Target, UPF0102 protein GCM10011511_10800 from Bacteroidota: MPSNTEIGSRGEMLAAQWLTKQGFDILKRNFRHGRYEVDIIAGRNAILHFIEVKSRRSITYGHPEESISRKKLEHILQGAAGWLCQWPGYRRVQYDVLAITIRNGAPPEYAFFEDVYL

Starting nanobody binder, numbered sequentially along the chain: QVQLQESGGGLVQAGGSLRLSCAASGRTSSILVVGWFRKAPGKEREFVAAINWSDGSTYYADSVKGRFAFSRDNAKNTVYLQMNSLKPEDTAVYYCVALARLVSSRSGFSGIFYWGQGTQVTVSS

Backbone model:
């Protein structure tokens, strides 16, 4: 039985692969500022996306769009802002969630929630 | 929603100094960072410097560290770029840029970049 660490590591790998297939340019993985981190920073269509990757073994419960605090989001954007300004081709920044459901005997399922509501 | 107006450009001899200003208006409470980019003929647009609006942290491109200094006047919603020891390769159009929070987004977290019209800096040898 894979550990939670193994599922999380596979989820981030799957996310990067899936996002690349959707036309995203992967700019940074595991970005950290202070005690906050973002799993993936990716660009597409002049938008920088801060993407939280959430992995689950089953679609039994809950959509993953919940539970990031306003303070965390504000801190991440503020802490990353100087770094993001180094990419002058982008016009907007937003926060997204990519949910990946990993099921026995089936391909992974992907749900991409853009500009997640708090 | 945010407007940026640059000023302070001009012609200066190598080794000289200039101070660029960028005045922000509109929804200035939404500003998260203000920065400067430059575009020289035949070159790609280049990051120069940025200041984080909340904590005052500054960021500089390696090519300008030690020569350029970023500051701001909160009362006037204005940032300044003091450019010292100027070199001919600093010749460019300098653009002020702001990253501002887009309040109408679903998350309240999305940001948008606003750009000024640019100010020319020319450094003669």
């Amino acid at each position: 039985m894979p550990s939670n660490t193994e599922i999380g590591s596979r989820g981030e790998m799957l996310a990067a692969q899936w996002l690349t297939k959707q036309g995203f340019d992967i700019l940074k993985r595991n970005f950290r500022h202070g005690r906050y981190e973002v799993d993936i920073i990716a660009g597409r269509n002049a938008i920088l996306h801060f993407i939280e990757v959430k992995s689950r073994r089953s679609i039994t419960y809950g959509h993953p769009e919940e539970s990031i605090s306003r303070k965390k989001l504000e801190h991440i954007l503020q802490g990353a802002a100087g770094w993001l300004c180094q990419w002058p081709g982008y016009r907007r920044v937003q926060y997204d969630v990519l949910a990946i459901t990993i099921r026995n005997g089936a391909p992974p399922e992907y749900a991409f929630f853009e500009d997640v509501y708090l | 929603q945010v407007q940026l107006q640059e000023s302070g450009g001009g012609l200066v001899q190598a080794g000289g100094s200039l101070r660029l200003s960028c005045a922000a208006s509109g929804r200035t409470s939404s500003i998260l960072v203000v920065g400067w980019f430059r575009k020289a003929p035949g070159k790609e647009r280049e990051f120069v410097a940025a200041i984080n609006w909340s904590d005052g942290s500054t960021y500089y491109a390696d090519s300008v560290k030690g020569r350029f200094a970023f500051s701001r006047d909160n009362a006037k919603n204005t940032v300044y770029l003091q450019m010292n020891s100027l070199k001919p390769e600093d010749t460019a159009v300098y653009y002020c840029v702001a990253l501002a929070r887009l309040v109408s987004s679903r998350s309240g977290f999305s940001g948008i970049f606003y750009w000024g019209q640019g100010t020319q800096v020319t450094v003669s040898s």

All structures and binding outcomes here are computed predictions, with no measured affinities behind them.

With serine in place of Arg106, asparagine in place of Phe109 and threonine in place of Ser110, all in CDR3, the binder is predicted to bind more loosely. These positions originally pack against target Tyr117, pack against target Leu73 and Glu74, and hydrogen-bond to target Asp115, respectively. The mutant has no reliable pose, so loss of the aromatic ring is only one possible cause.

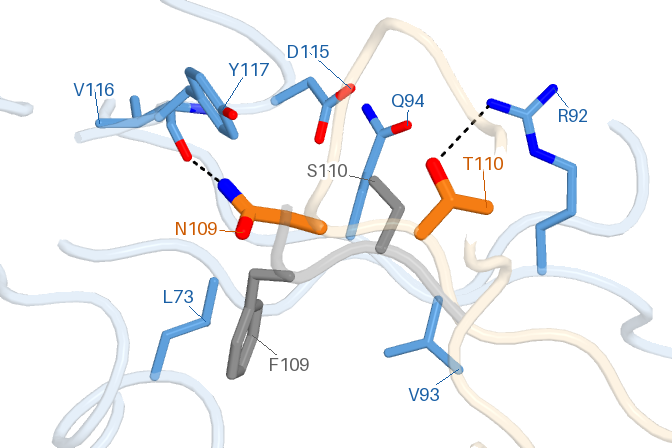
Asparagine in place of Phe109 and threonine in place of Ser110 near target Leu73, Asp115 and Tyr117, with old side chains gray, new ones orange and target residues blue. Here and below, any dashes link polar atoms that lie close in one sampled model; the text counts only contacts that most of the models share.

Leucine in place of CDR3 Gly111 greatly boosts predicted affinity. Glycine offers only a backbone hydrogen bond to target Val93. In a shifted pose, leucine packs against target Leu77 and Tyr90 through Val93, while its backbone bonds to target Arg91. Burying a hydrophobic side chain plausibly outweighs the contacts lost elsewhere, including the bond from binder Ser110 to target Asp115. This mutant becomes the running best.

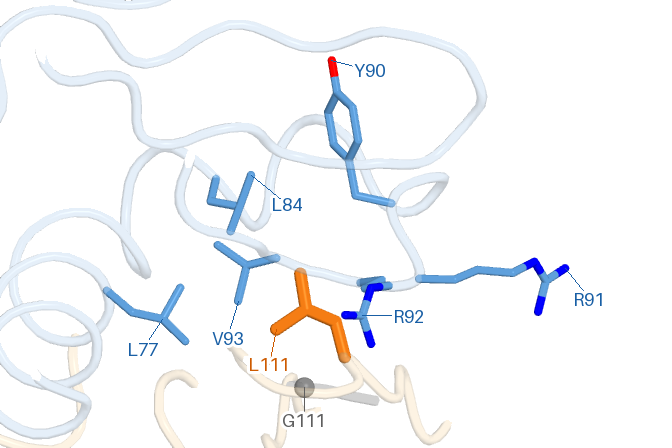
Leucine in place of Gly111 near target Leu77, Tyr90 and Val93, with the old binder laid onto the new pose.

For the mutant with phenylalanine in place of CDR1 Leu32, arginine in place of CDR3 Gly108 and asparagine in place of Leu111, predicted binding is far worse. No dependable pose emerges. Polar asparagine may suit the greasy site of Leu111 poorly, but added bulk could also disturb position 32 at target Leu77, Gln78 and Ala81, or the backbone bond from position 108 to target Arg70.

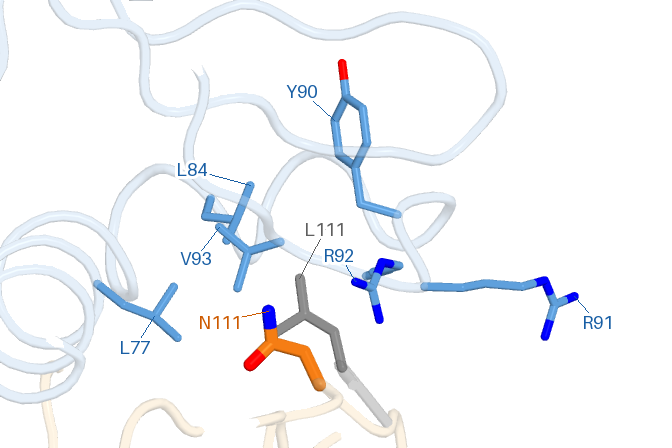
Asparagine in place of Leu111, laid onto the earlier pose near target Leu77, Tyr90 and Val93.

Checked in silico, proline in place of Leu111 looks like a large downgrade, and its placement on the target is uncertain. Proline lacks both leucine's reach and a backbone NH, so it probably compromises the packing and the backbone pairing with target Arg91.

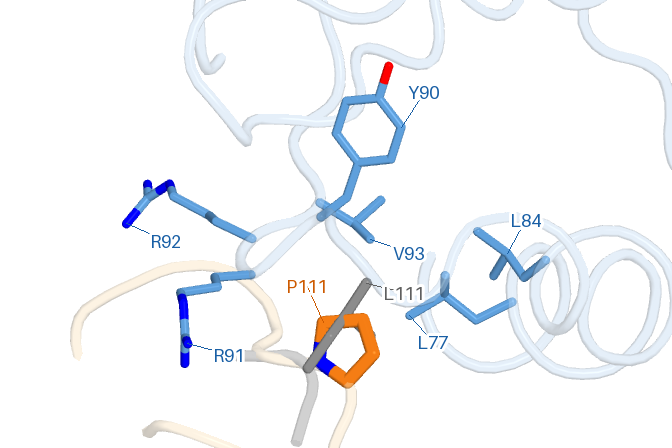
Proline in place of Leu111 near target Leu77, Arg91 and Val93.

With isoleucine in place of Leu32, leucine in place of CDR2 Tyr59 and methionine in place of Phe109, the binder is expected to bind far more loosely. Ile32 retains leucine's contacts, and position 59 moves from target Gly82 to Trp83. Met109 keeps the backbone bond to target Val93 but loses packing on target Arg70, Leu77 and Val93, while binder residues 106 and 107 also lose contacts. A flexible chain may cover this surface less well than a ring, though that mutation is not isolated.

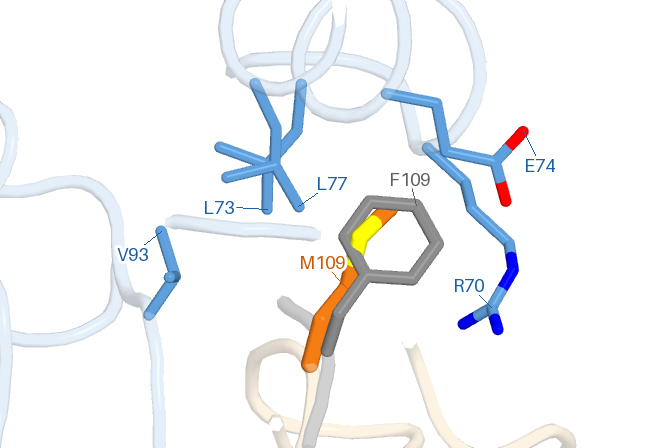
Methionine in place of Phe109 near target Arg70, Leu73, Glu74, Leu77 and Val93.

Per the model, serine in place of CDR2 Asn52 leaves affinity about the same. Asparagine hydrogen-bonds to the backbone of target Gln78, which the shorter serine only grazes, so that bond appears dispensable. The running best keeps Asn52.

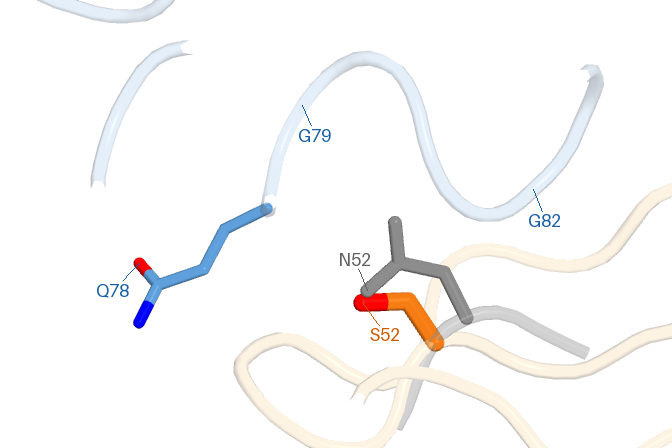
Serine in place of Asn52 near target Gln78, Gly79 and Gly82.

For the CDR3 mutant with proline in place of Val103, glycine in place of Ser104 and leucine in place of Phe113, the interface is predicted to bind far worse. The original residues contact target Arg70, Arg92 and Pro88, respectively, with serine making a hydrogen bond. Proline and glycine could reshape the loop, but without a trustworthy pose the cause is unresolved.

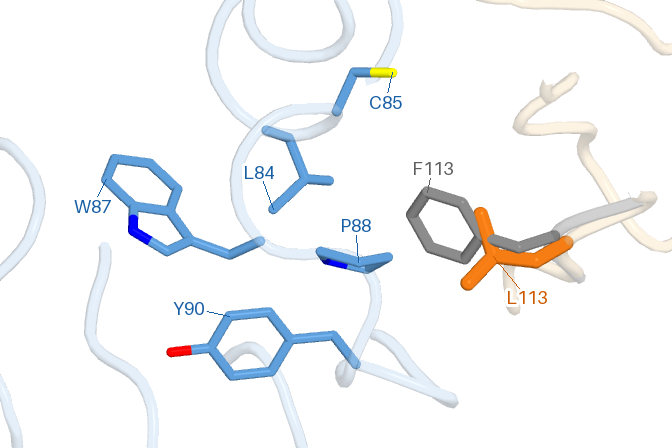
Leucine in place of Phe113, laid onto the earlier pose near target Cys85, Trp87 and Pro88.

Modelled together, alanine in place of CDR1 Val33, serine in place of Asn52 and threonine in place of Ser110 look like an upgrade. Ala33 keeps target Ala81 but leaves Cys85, and Ser52 now bonds to the backbone of target Gly82. Binder Ala50 and Tyr59 gain packing on target Gly82 and Trp83, respectively, while position 110 stays peripheral. Smaller side chains may let the target helix settle more snugly, although Ser52 alone has no clear effect. All three mutations enter the running best.

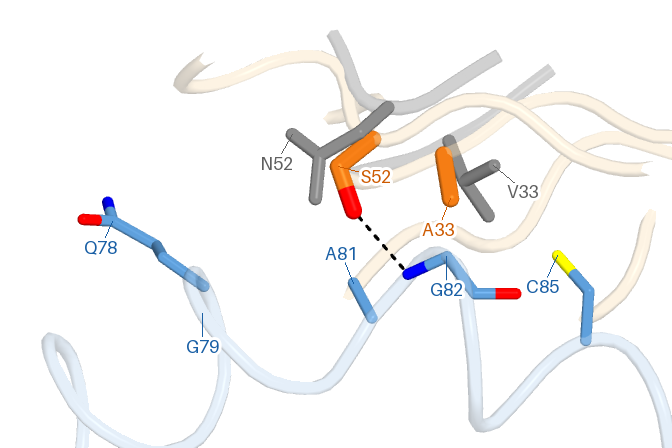
Alanine in place of Val33 and serine in place of Asn52 near target Gln78, Ala81, Gly82 and Cys85.

With asparagine in place of Ser52, leucine in place of CDR3 Arg101 and glycine in place of Leu111, the binder is predicted to bind more loosely. Asn52 bonds to the backbone of target Gln78 and Gly79 rather than Gly82. Leu101 keeps target Leu77 but forfeits the salt bridge to Glu74. Gly111 preserves the backbone bond to target Arg91 with none of leucine's packing, a likely cost given the earlier single mutation there.

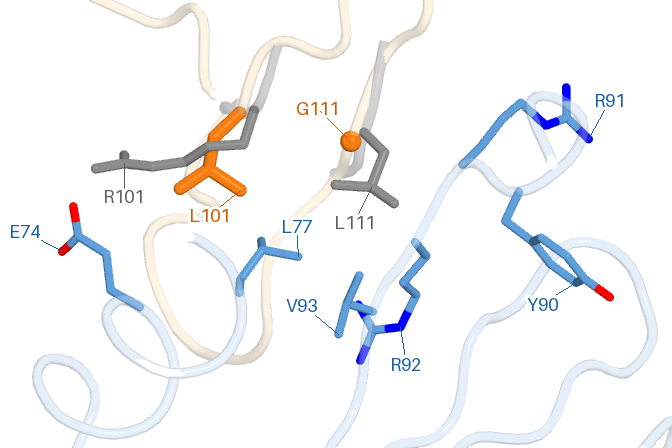
Glycine in place of Leu111 and leucine in place of Arg101 near target Glu74, Leu77, Arg91 and Val93.

Valine in place of Thr110 leaves computed affinity essentially unaltered. Both similarly shaped residues merely brush target Arg91 and Arg92, so the hydroxyl seems to matter little. Thr110 stays.

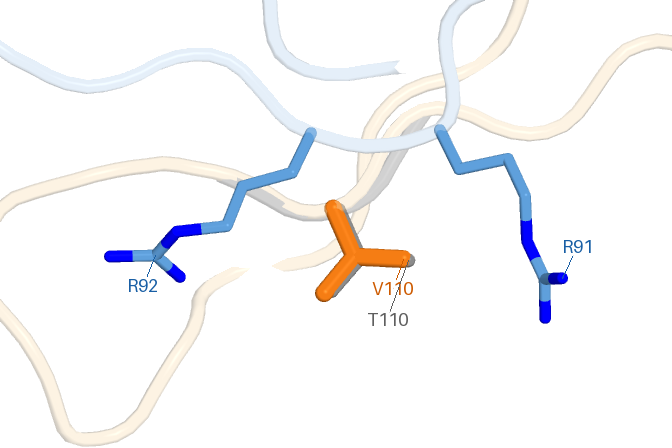
Valine in place of Thr110 near target Arg91 and Arg92.

For the mutant with isoleucine in place of Leu32, tryptophan in place of Tyr59 and leucine in place of Arg101, the modelled interface binds better. The larger ring of Trp59 keeps target Gly82 and Trp83 and also reaches His33, to which binder Ser57 gains a hydrogen bond. Ile32 keeps target Ala81 but leaves Leu77, and Leu101 again gives up the salt bridge to target Glu74. The broader CDR2 contact may explain the gain, though no mutation is tested alone. This becomes the running best.

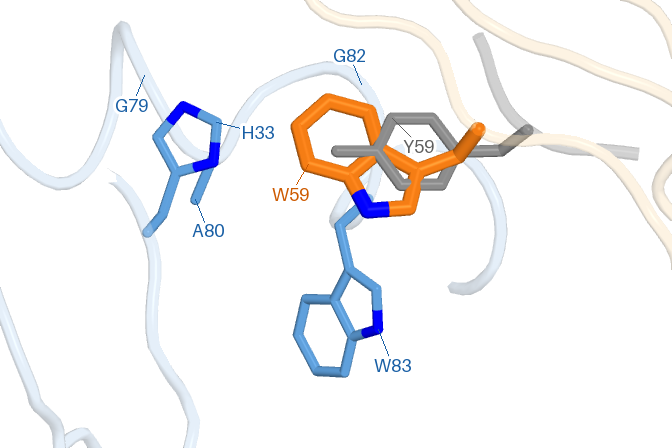
Tryptophan in place of Tyr59 near target His33, Gly82 and Trp83.

Tested in silico, aspartate in place of CDR3 Ser107 looks like a wash. Like serine, it hardly reaches target Arg92, so its negative charge finds no salt bridge. Ser107 is retained.

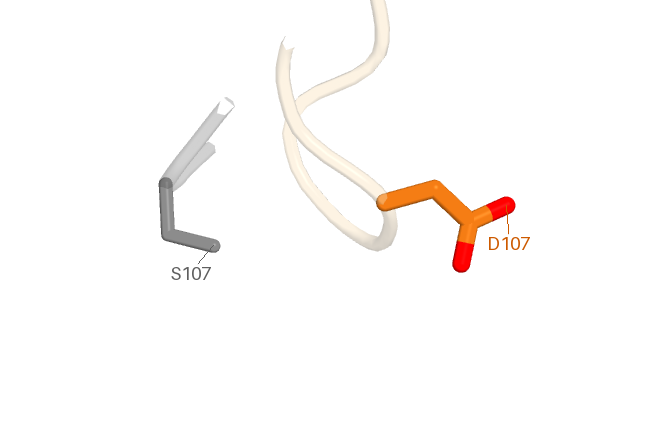
Aspartate in place of Ser107, with the old binder laid onto the new pose and no target residue close enough to draw.

With asparagine in place of Ser52, tyrosine in place of Trp59 and proline in place of Leu111, the binder is expected to bind far more loosely. Asn52 trades the backbone of target Gly82 for that of Gln78, and Tyr59 falls short of target His33. Pro111 still packs on target Arg91 through Val93 but loses Tyr90 and the backbone bond to Arg91. Its effect as a single mutation makes proline the leading suspect.

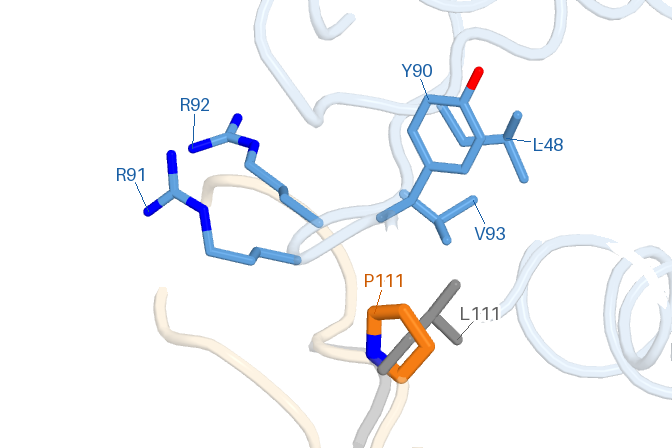
Proline in place of Leu111 near target Tyr90, Arg91, Arg92 and Val93.

Per the model, combining proline in place of CDR2 Ser57, arginine in place of CDR3 Ser105 and methionine in place of Phe113 lowers affinity. Pro57 packs on target His33 but cannot supply serine's hydrogen bond, and binder Asp55 and Trp59 lose that histidine too. Position 105 stays marginal beside target Arg70, and Met113 keeps target Cys85 and Pro88. Disruption around the histidine is a plausible cause, and the running best is unchanged.

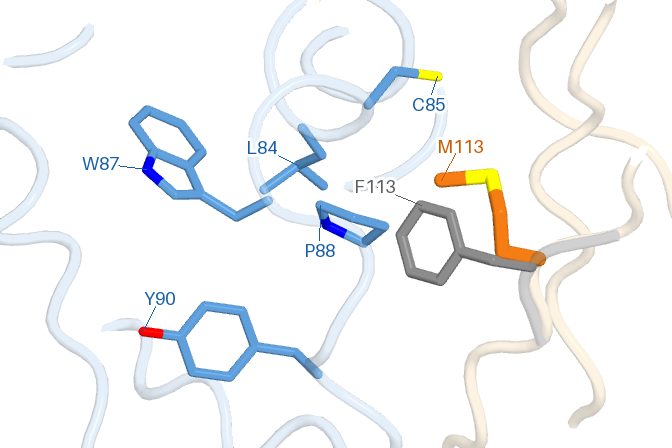
Methionine in place of Phe113 near target Cys85, Trp87 and Pro88.

For the mutant with valine in place of CDR2 Ser54, aspartate in place of Ser107 and isoleucine in place of Phe113, predicted binding is far worse. Val54 touches target Gln78 but has no hydroxyl to bond to its backbone, and binder Ser52 loses its bonds to target Gly79 and Gly82. Ile113 keeps target Pro88 but loses Cys85. Since Asp107 alone is neutral, the other two mutations are the likelier causes.

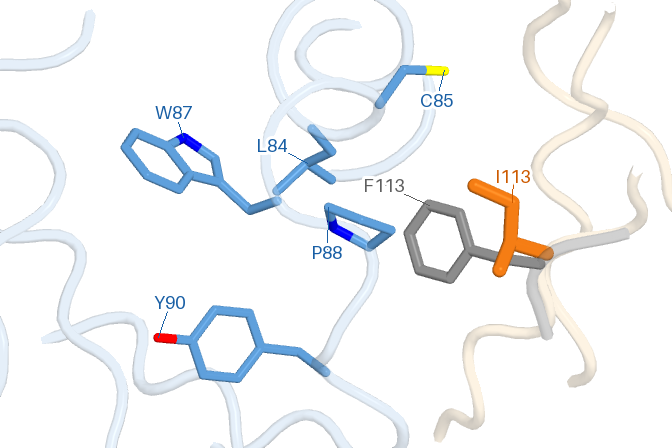
Isoleucine in place of Phe113 near target Cys85, Trp87 and Pro88.

The overall best design carries Ile32, Ala33, Ser52, Trp59, Leu101, Thr110 and Leu111. It has a confidently modelled interface and is predicted to bind far better than the start.

Final sequence: QVQLQESGGGLVQAGGSLRLSCAASGRTSSIIAVGWFRKAPGKEREFVAAISWSDGSTWYADSVKGRFAFSRDNAKNTVYLQMNSLKPEDTAVYYCVALALLVSSRSGFTLIFYWGQGTQVTVSS

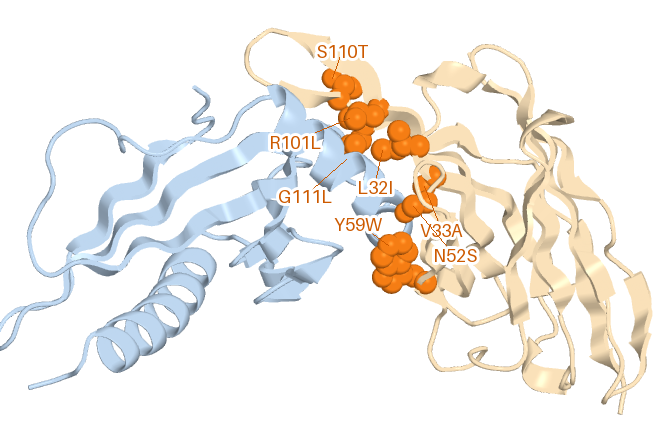
The final complex, with the target pale blue, the binder pale orange and side chains that differ from the start as orange spheres.

The predictions favor hydrophobic coverage of the target helix around Leu77 to Cys85, with backbone pairing at target Arg91 and Val93. The clearest preference is for leucine at binder position 111, against target Tyr90, Arg91 and Val93. Binder Phe109 covers target Leu73 and Leu77, Phe113 covers target Cys85 and Pro88, and framework Phe37, Phe47 and Trp115 extend that aromatic surface.

On evidence from combined mutations, the model also favors a small residue at binder position 33, serines at 52 and 54 bonding to the helix backbone, and Asp55, Ser57 and Trp59 around target His33. The salt bridge to target Glu74 appears expendable, and binder positions 107 and 110 tolerate the single substitutions tried. The predictions argue against proline or glycine at 111 and, less directly, against asparagine there, replacing the rings at 109 and 113, or removing the hydroxyls at 54 and 57.